# Editing a minibinder against ribonuclease VapC

The target is ribonuclease VapC from unclassified Candidatus Rokubacteria.

Target sequence: MALDSSILIYHLEDVEPYAELTEAVFAAIAEGSPLAVLSTLSVTELLVQPFMEGRRDRLAVLERFILSLPNTRLIPPDYRIAREAARLRAAYGVRTPDALLTATALSEKADAFVTNDARLRRLKGEGIGVVVLDDYA

Starting minibinder sequence: MKTKEERKRRSRRFLRLTLRILRAYRKGGRRGITAEDLEEIFEMLEEHPNGVSAIIEVIFRRR

Predicted complex (target, then binder):
Amino acid sequence: MALDSSILIYHLEDVEPYAELTEAVFAAIAEGSPLAVLSTLSVTELLVQPFMEGRRDRLAVLERFILSLPNTRLIPPDYRIAREAARLRAAYGVRTPDALLTATALSEKADAFVTNDARLRRLKGEGIGVVVLDDYA
Amino acid sequence: MKTKEERKRRSRRFLRLTLRILRAYRKGGRRGITAEDLEEIFEMLEEHPNGVSAIIEVIFRRR
């Protein structure tokens, strides 16, 4: 499965009503069923606020969490992912951050893209399961 | 009605079902989907119709 940045944020902050749902996502990853795909763009999105606040302790905690995730591949955008993101944006009108995350998921042949942005259902034509947490809350 | 704890358990169960079905279909198509899975999808449809859409869009999509 591939993860939207919001899934990590919701899990780390125990955001209700999604906390039990994000726990289930990370439990499935820990079981090795399936492997997780995470873009390095999500690292950027997670670390901005601790950098702004000068919180070195928070940076260390977040980096330890990311780098310690079991069964997880951390994928930087390369040229092929960037080109695919341009195609997705042209076809579906998604914004560039979401296009990069979903292009990474398609490039890594993820079975699912887990998000809480219902607008990303428009990517259903790409043959990836778009799993919106709010559908289960 | 159902308790808060019972709803949370059902929500977790259906999310995990969805993830398991999508993975199984990716690996082996329909052969990875059991009769018990189909029963659970019907139960899910009554409570979470949008969640079932993720499964349907993958399984029945033309390319």

All structures and binding outcomes here are computed predictions, not measurements.

## Design 1

The binder edits are Leu15→Ile and Met44→Tyr. Leu15, in helix 1, rests against target Leu21 and Tyr136, and Met44, in helix 2, also touches Tyr136.

Binding is expected to decrease sharply relative to the parent sequence, here the starting design. No reliable pose emerges. Earlier branching at 15 or a ring at 44 may spoil the fit around Tyr136.

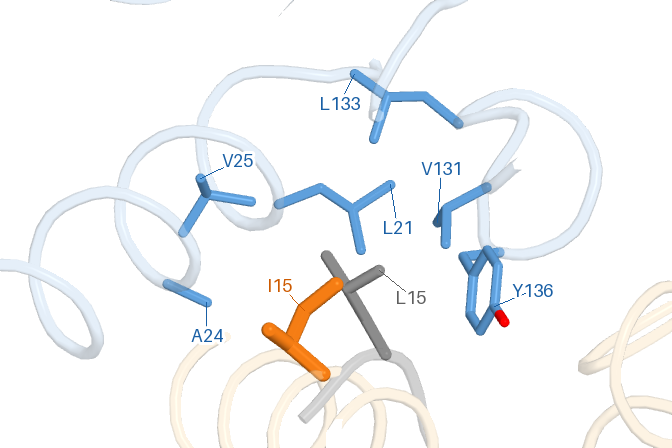
Leu15→Ile near target Leu21 and Tyr136, with the old side chain gray, the new one orange and target residues blue. Dashes in these pictures mark polar contacts in a single prediction; the description keeps to bonds found in a majority of the models.

## Design 2

The edits are Arg12→Asn and Arg61→Phe. Binder Arg12 forms a salt bridge with target Glu20 and touches Ala24, while Arg61, in helix 3, hydrogen-bonds to the backbone of target Gly125.

Against the parent sequence, the predicted outcome is a loss. The binder cannot be placed with confidence. Both arginines' polar links are at stake, but their effects cannot be separated.

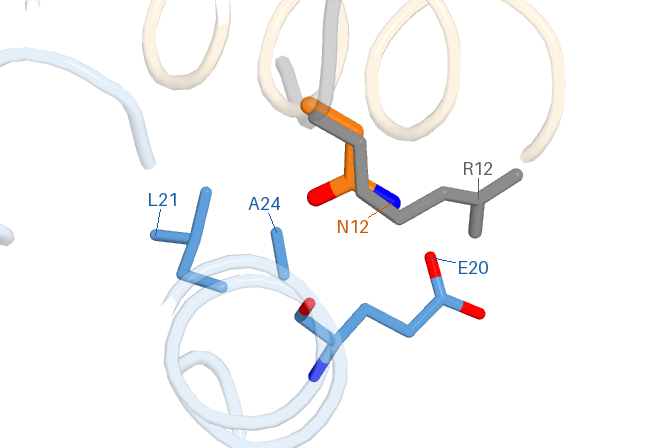
Arg12→Asn near target Glu20, Leu21 and Ala24.

## Design 3

This design makes His48→Trp and Gly51→Phe. Binder loop residue His48 hydrogen-bonds to the backbone of target Asp135 and touches Tyr136. The backbone of Gly51, in helix 3, hydrogen-bonds to that tyrosine.

The pair is predicted to hurt binding severely, and the pose is uncertain. Glycine permits a close backbone approach, which large rings here probably obstruct.

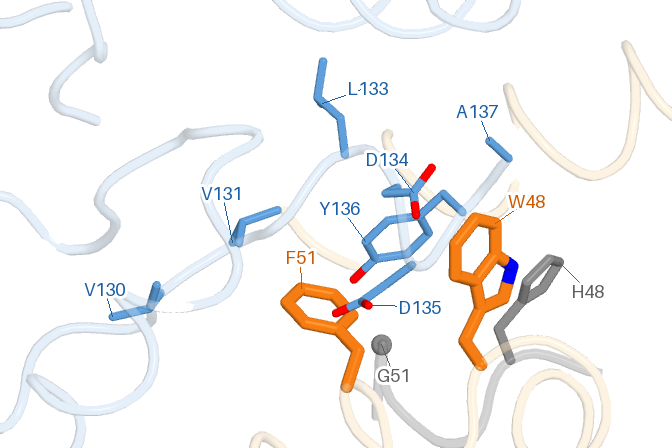
His48→Trp and Gly51→Phe, laid onto the parent's pose, near target Asp135 and Tyr136.

## Design 4

Helix 1 receives Arg16→Val and Arg26→Trp. Arg16 touches target Ala24, hydrogen-bonds to its backbone and pairs with Glu31. Arg26 hydrogen-bonds to the backbone of target Lys109 and lies against Asp111.

Binding is expected to fall below that of the parent sequence. Without a trustworthy pose the cause is unclear, though valine is a poor helix former and tryptophan may be too bulky.

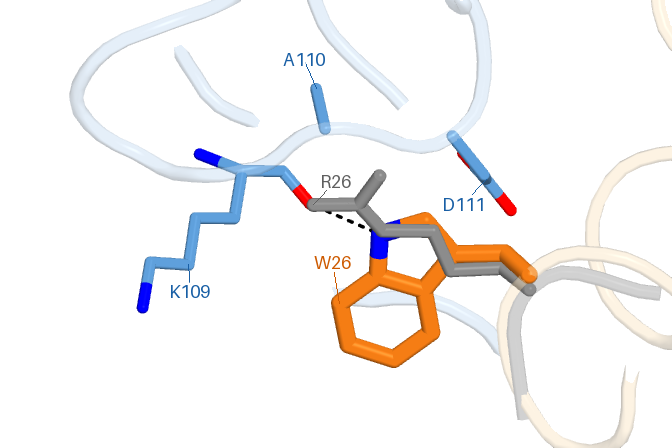
Arg26→Trp near target Lys109, Ala110 and Asp111.

## Design 5

The edits are Glu5→Gln, Arg26→Met and His48→Asn. Binder Glu5 has no lasting target contact, while Arg26 and His48 hydrogen-bond to the backbones of target Lys109 and Asp135, respectively.

The modelled result is a loss against the parent sequence, with no dependable placement. Methionine cannot donate arginine's hydrogen bond, one possible cause among the three edits.

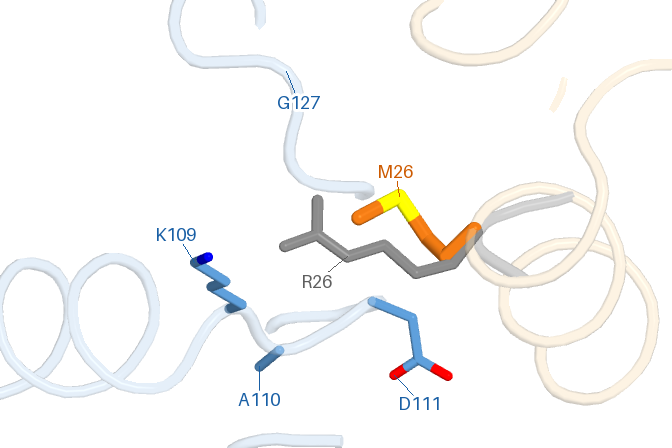
Arg26→Met near target Lys109, Ala110 and Asp111.

## Design 6

Helix 1 receives Ser11→Met, Phe14→Gln and Leu15→Lys. Ser11 hydrogen-bonds to the backbone of target Tyr136, Phe14 and Leu15 lean on that residue, and Leu15 also meets target Leu21.

These edits are predicted to hurt binding badly, leaving the pose unresolved. Burying a charge at 15 is plausibly costly, and methionine may crowd position 11.

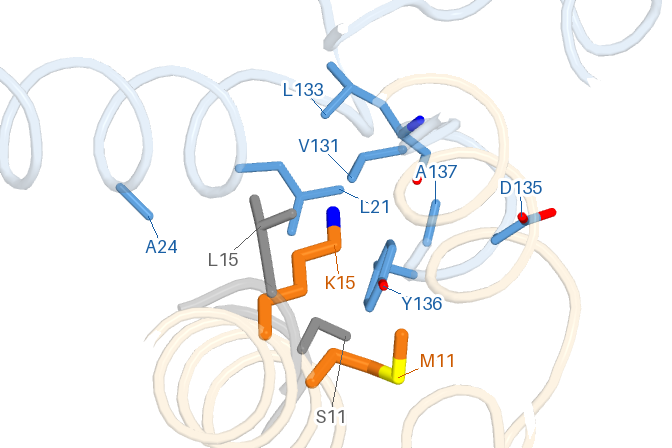
Leu15→Lys and Ser11→Met, laid onto the parent's pose, near target Leu21 and Tyr136.

## Design 7

The edits are Arg12→Gln and Ala54→Pro. Binder Arg12 pairs with target Glu20, and Ala54, in helix 3, only grazes the target strand from Gly129 to Val131.

Binding is expected to increase, and this becomes the parent sequence. Gln12 trades the salt bridge for a hydrogen bond to the Glu20 backbone. Pro54 settles onto the strand, although binder Arg61 leaves target Gly125. The proline ring may fill space that alanine left open, but neither edit is tested alone.

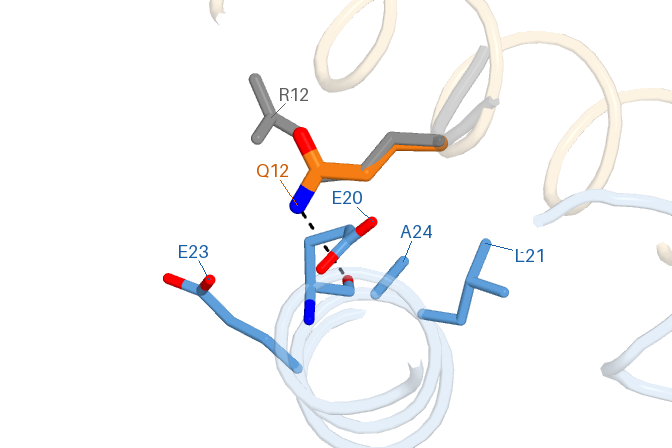
Arg12→Gln near target Glu20 and Ala24.

## Design 8

This design makes Arg23→Gln in helix 1 and Glu57→Asp in helix 3. Arg23 lies against target Ser33 and Pro34, and Glu57 against target Lys124.

The predicted outcome is a gain over the parent sequence, so both edits carry forward. Gln23 keeps the packing, hydrogen-bonds to Ser33 and bonds through its backbone to target Asp111. Asp57 stays on Lys124. The added hydrogen bonds are a plausible source of the gain.

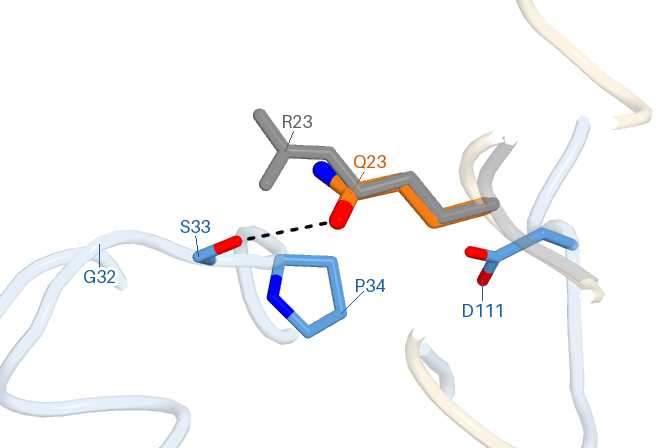
Arg23→Gln near target Ser33, Pro34 and Asp111.

## Design 9

The edits are Arg7→Glu, Phe14→Glu and Asn50→Gln. Binder Arg7 makes no persistent contact, Phe14 touches target Tyr136, and Asn50, in helix 3, touches target Asp135.

The set is predicted to hurt binding, so the parent sequence stays. Glu14 and Gln50 keep their partners, but binder His48 loses both Asp135 and Tyr136. Extra negative charge may be unwelcome near this acidic end of the target.

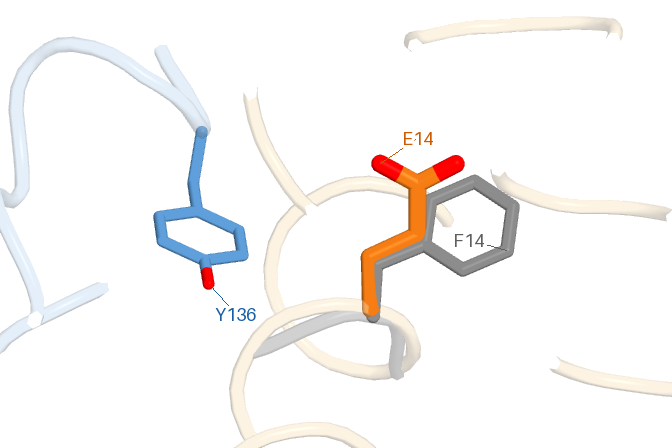
Phe14→Glu beside target Tyr136.

## Design 10

The edits are Arg7→His, Gln23→Ile and Asp57→Thr. Binder Arg7 has no regular partner, Gln23 bonds to target Ser33 and Asp111, and Asp57 touches target Lys124.

Binding is expected to drop far below that of the parent sequence. Ile23 retains only target Pro34, and binder Leu22 leaves target Gly129. His7 brushes target Ala137, and Thr57 adds target Gly127. Losing the hydrogen bonds at 23 probably outweighs such additions, though the edits are not separated.

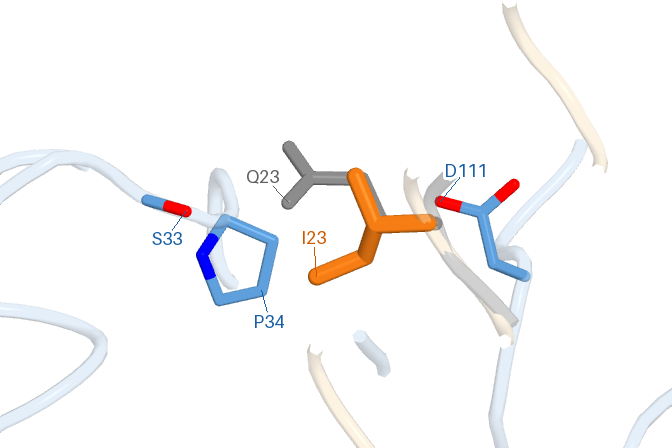
Gln23→Ile near target Ser33, Pro34 and Asp111.

## Design 11

This design makes Arg26→Asn and Asn50→Lys. Binder Arg26 now hydrogen-bonds to the backbone of target Ala110 and touches Asp111, while Asn50 meets target Asp135.

The predicted outcome is a wash, and the parent sequence stands. Asn26 bonds to the backbone of target Lys109 instead, and both positions keep their aspartate neighbors. One backbone hydrogen bond seems to substitute for another.

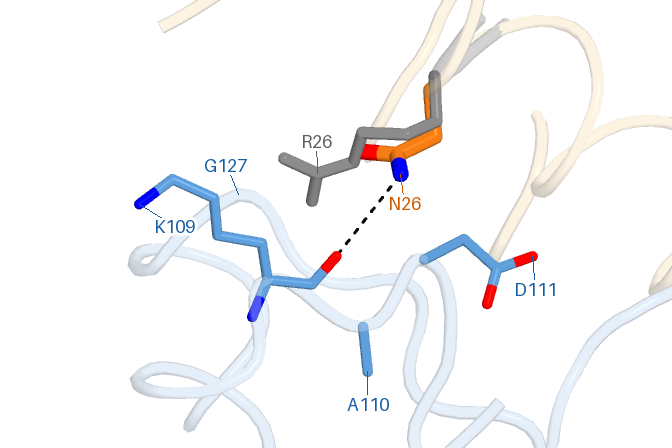
Arg26→Asn near target Lys109, Ala110 and Asp111.

## Design 12

Arg26→Asn and Asn50→Lys are joined by His48→Asn and Arg61→Ala. In the parent sequence, Arg26 bonds to target Ala110, Asn50 and His48 meet target Asp135, His48 also touches Tyr136, and Arg61 has no stable partner.

Together they are predicted to help binding, and all four are kept. Positions 26 and 50 behave as in design 11. Asn48 preserves the bond to the Asp135 backbone but releases Tyr136, and Ala61 makes no lasting contact. The comparison points to 48, 61 or their interplay with the others, though the contacts do not explain the gain.

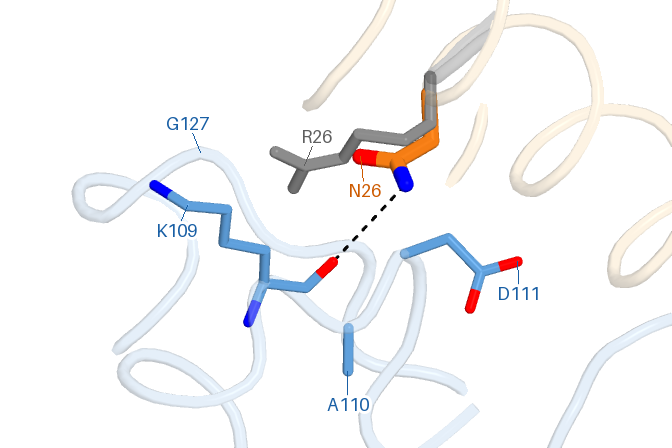
Arg26→Asn near target Lys109 and Asp111.

## Design 13

The edits are Asn26→His and Lys50→Arg. Binder Asn26 bonds to the backbone of target Lys109 and touches Asp111, and Lys50 rests on target Asp135.

Binding is expected to stay level, so the parent sequence remains. His26 reproduces asparagine's contacts. Arg50 forms salt bridges with target Asp134 and Asp135 but nears the like-charged Arg121. Binder Pro54 and Val58 also lose target Gly129 and Ile128, respectively, so benefits and costs may cancel.

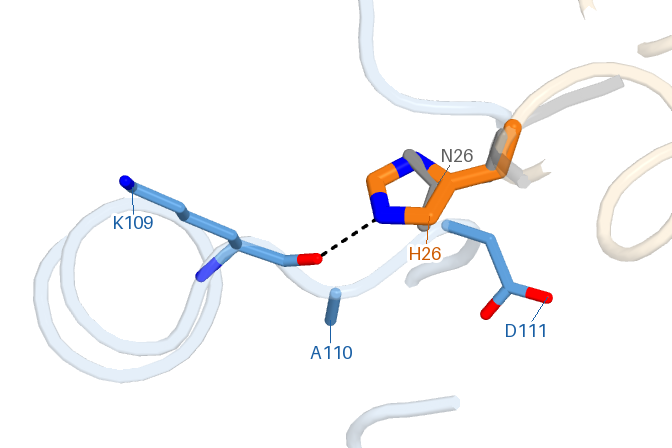
Asn26→His near target Lys109 and Asp111.

## Design 14

The edits are Ser11→Gly, Phe14→Gln and Glu39→Ala. Binder Ser11 bonds to the backbone of target Tyr136, Phe14 leans on that residue, and Glu39, in helix 2, has no consistent target contact.

The modelled outcome is a gain, making this the parent sequence. Gly11 only skims target Leu21 and Tyr136, Gln14 stays on the tyrosine, and Ala39 remains free. Binder Met44 regains Tyr136, while Gln12 leaves target Ala24. Extra room may help the tyrosine settle. Gln14 is evidently tolerated here, which shifts suspicion in design 6 toward the other edits.

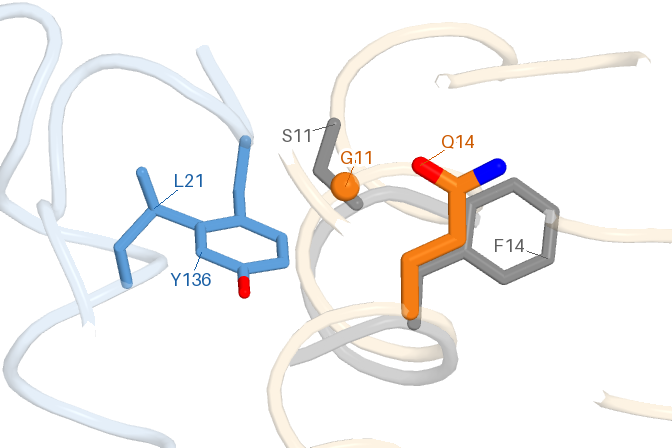
Ser11→Gly and Phe14→Gln near target Leu21 and Tyr136.

## Design 15

Helix 1 receives Leu15→Phe and Leu22→Tyr. Leu15 contacts target Leu21 and Tyr136, and Leu22 covers target Gly129.

The pair is predicted to hurt binding greatly relative to the parent sequence. Phe15 additionally reaches target Ala24, Val25, Val131 and Leu133, and Tyr22 shifts to target Asp111, Ala112 and Val131. However, binder Gln12 loses its hydrogen bond to target Glu20, and Arg16 its salt bridge to target Glu31. The rings may displace the helix despite touching more surface.

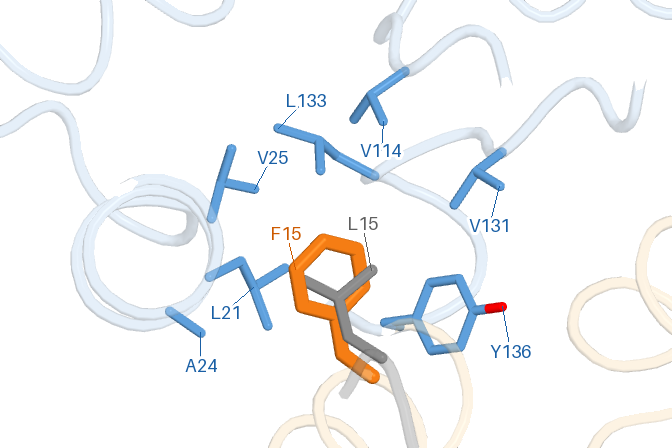
Leu15→Phe among target Leu21, Val25, Val131, Leu133 and Tyr136.

## Design 16

The edits are Gln12→Arg, Arg16→Leu and Phe60→Glu. Binder Gln12 bonds to the backbone of target Glu20, Arg16 touches target Ala24 and pairs with Glu31, and Phe60, in helix 3, has no settled contact.

Binding is expected to increase, and this becomes the parent sequence. The restored Arg12 now pairs with target Glu23 and joins Leu16 on Ala24, while Glu60 stays free. Elsewhere, binder Lys8, Leu19 and Ala61 gain target Glu16, Val131 and Gly125, respectively, though Gln23 loses packing on target Ser33 and Met44 on Tyr136. Helix-friendly leucine may suit the small nonpolar Ala24, but credit belongs to the set.

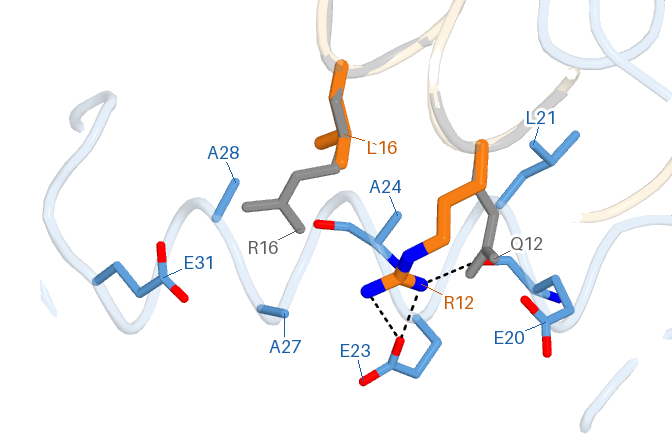
Gln12→Arg and Arg16→Leu near target Glu20, Glu23, Ala24 and Glu31.

## Design 17

Helix 1 receives Lys8→Arg, Leu17→Phe and Lys27→Glu. Lys8 forms a salt bridge with target Glu16, and the other two have no steady partners.

Against the parent sequence, the predicted result is a wash, and the edits are dropped. Arg8 switches to target Glu20, Phe17 and Glu27 stay unengaged, and binder Thr18 loses its hydrogen bond to target Tyr136. The two salt bridges may be roughly equivalent.

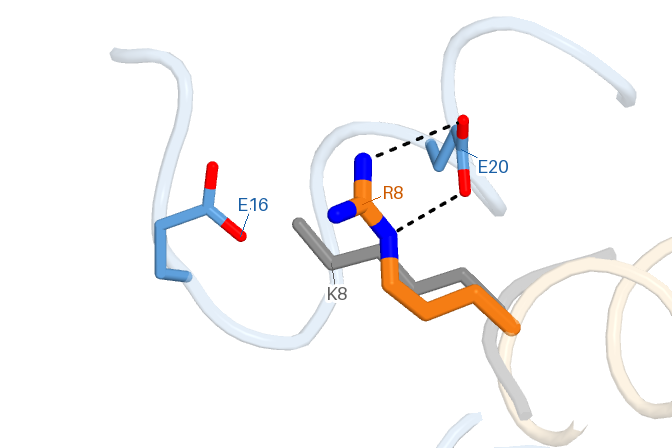
Lys8→Arg near target Glu16 and Glu20.

## The best design

Design 16 is the best overall, with a confidently modelled interface and much better predicted binding than the start.

Final sequence: MKTKEERKRRGRRQLLLTLRILQAYNKGGRRGITAEDLAEIFEMLEENPKGVSPIIDVIEARR

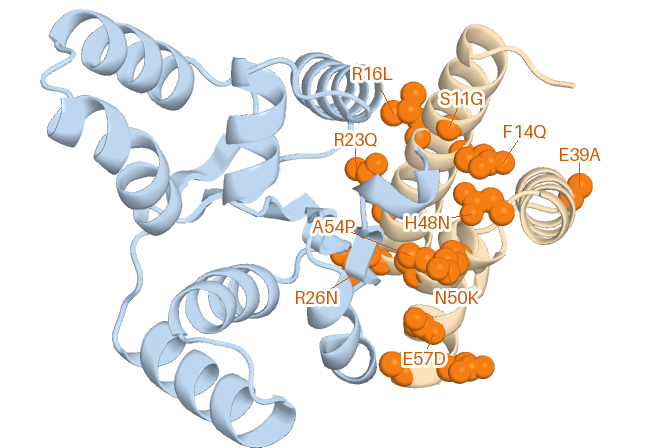
The final complex, with the target pale blue, the binder pale orange and side chains that differ from the start as orange spheres.

## What this target wants

The predictions favor a close fit around target Tyr136, supplied by binder Gln14, Leu15, Thr18 and the Gly51 backbone, with little bulk at 11. Binder Leu16, Leu19, Leu22, Pro54 and Val58 provide moderate-sized nonpolar cover for target Ala24 and the Ile128 to Val131 stretch.

Around this core, they favor polar groups: glutamine at binder 23, a small donor such as asparagine at 26 and 48 for the backbones of target Lys109 and Asp135, and aspartate at 57 beside target Lys124. Positive residues at binder 8, 12 and 50 face acidic target residues, although extra salt bridges do not guarantee a predicted gain.

The predictions disfavor replacing Leu15, placing large rings at 22 or 51, using nonpolar residues at 23 or 26, and adding negative charge at 7 and 14. Each warning comes from combined edits, so none is established for a position alone.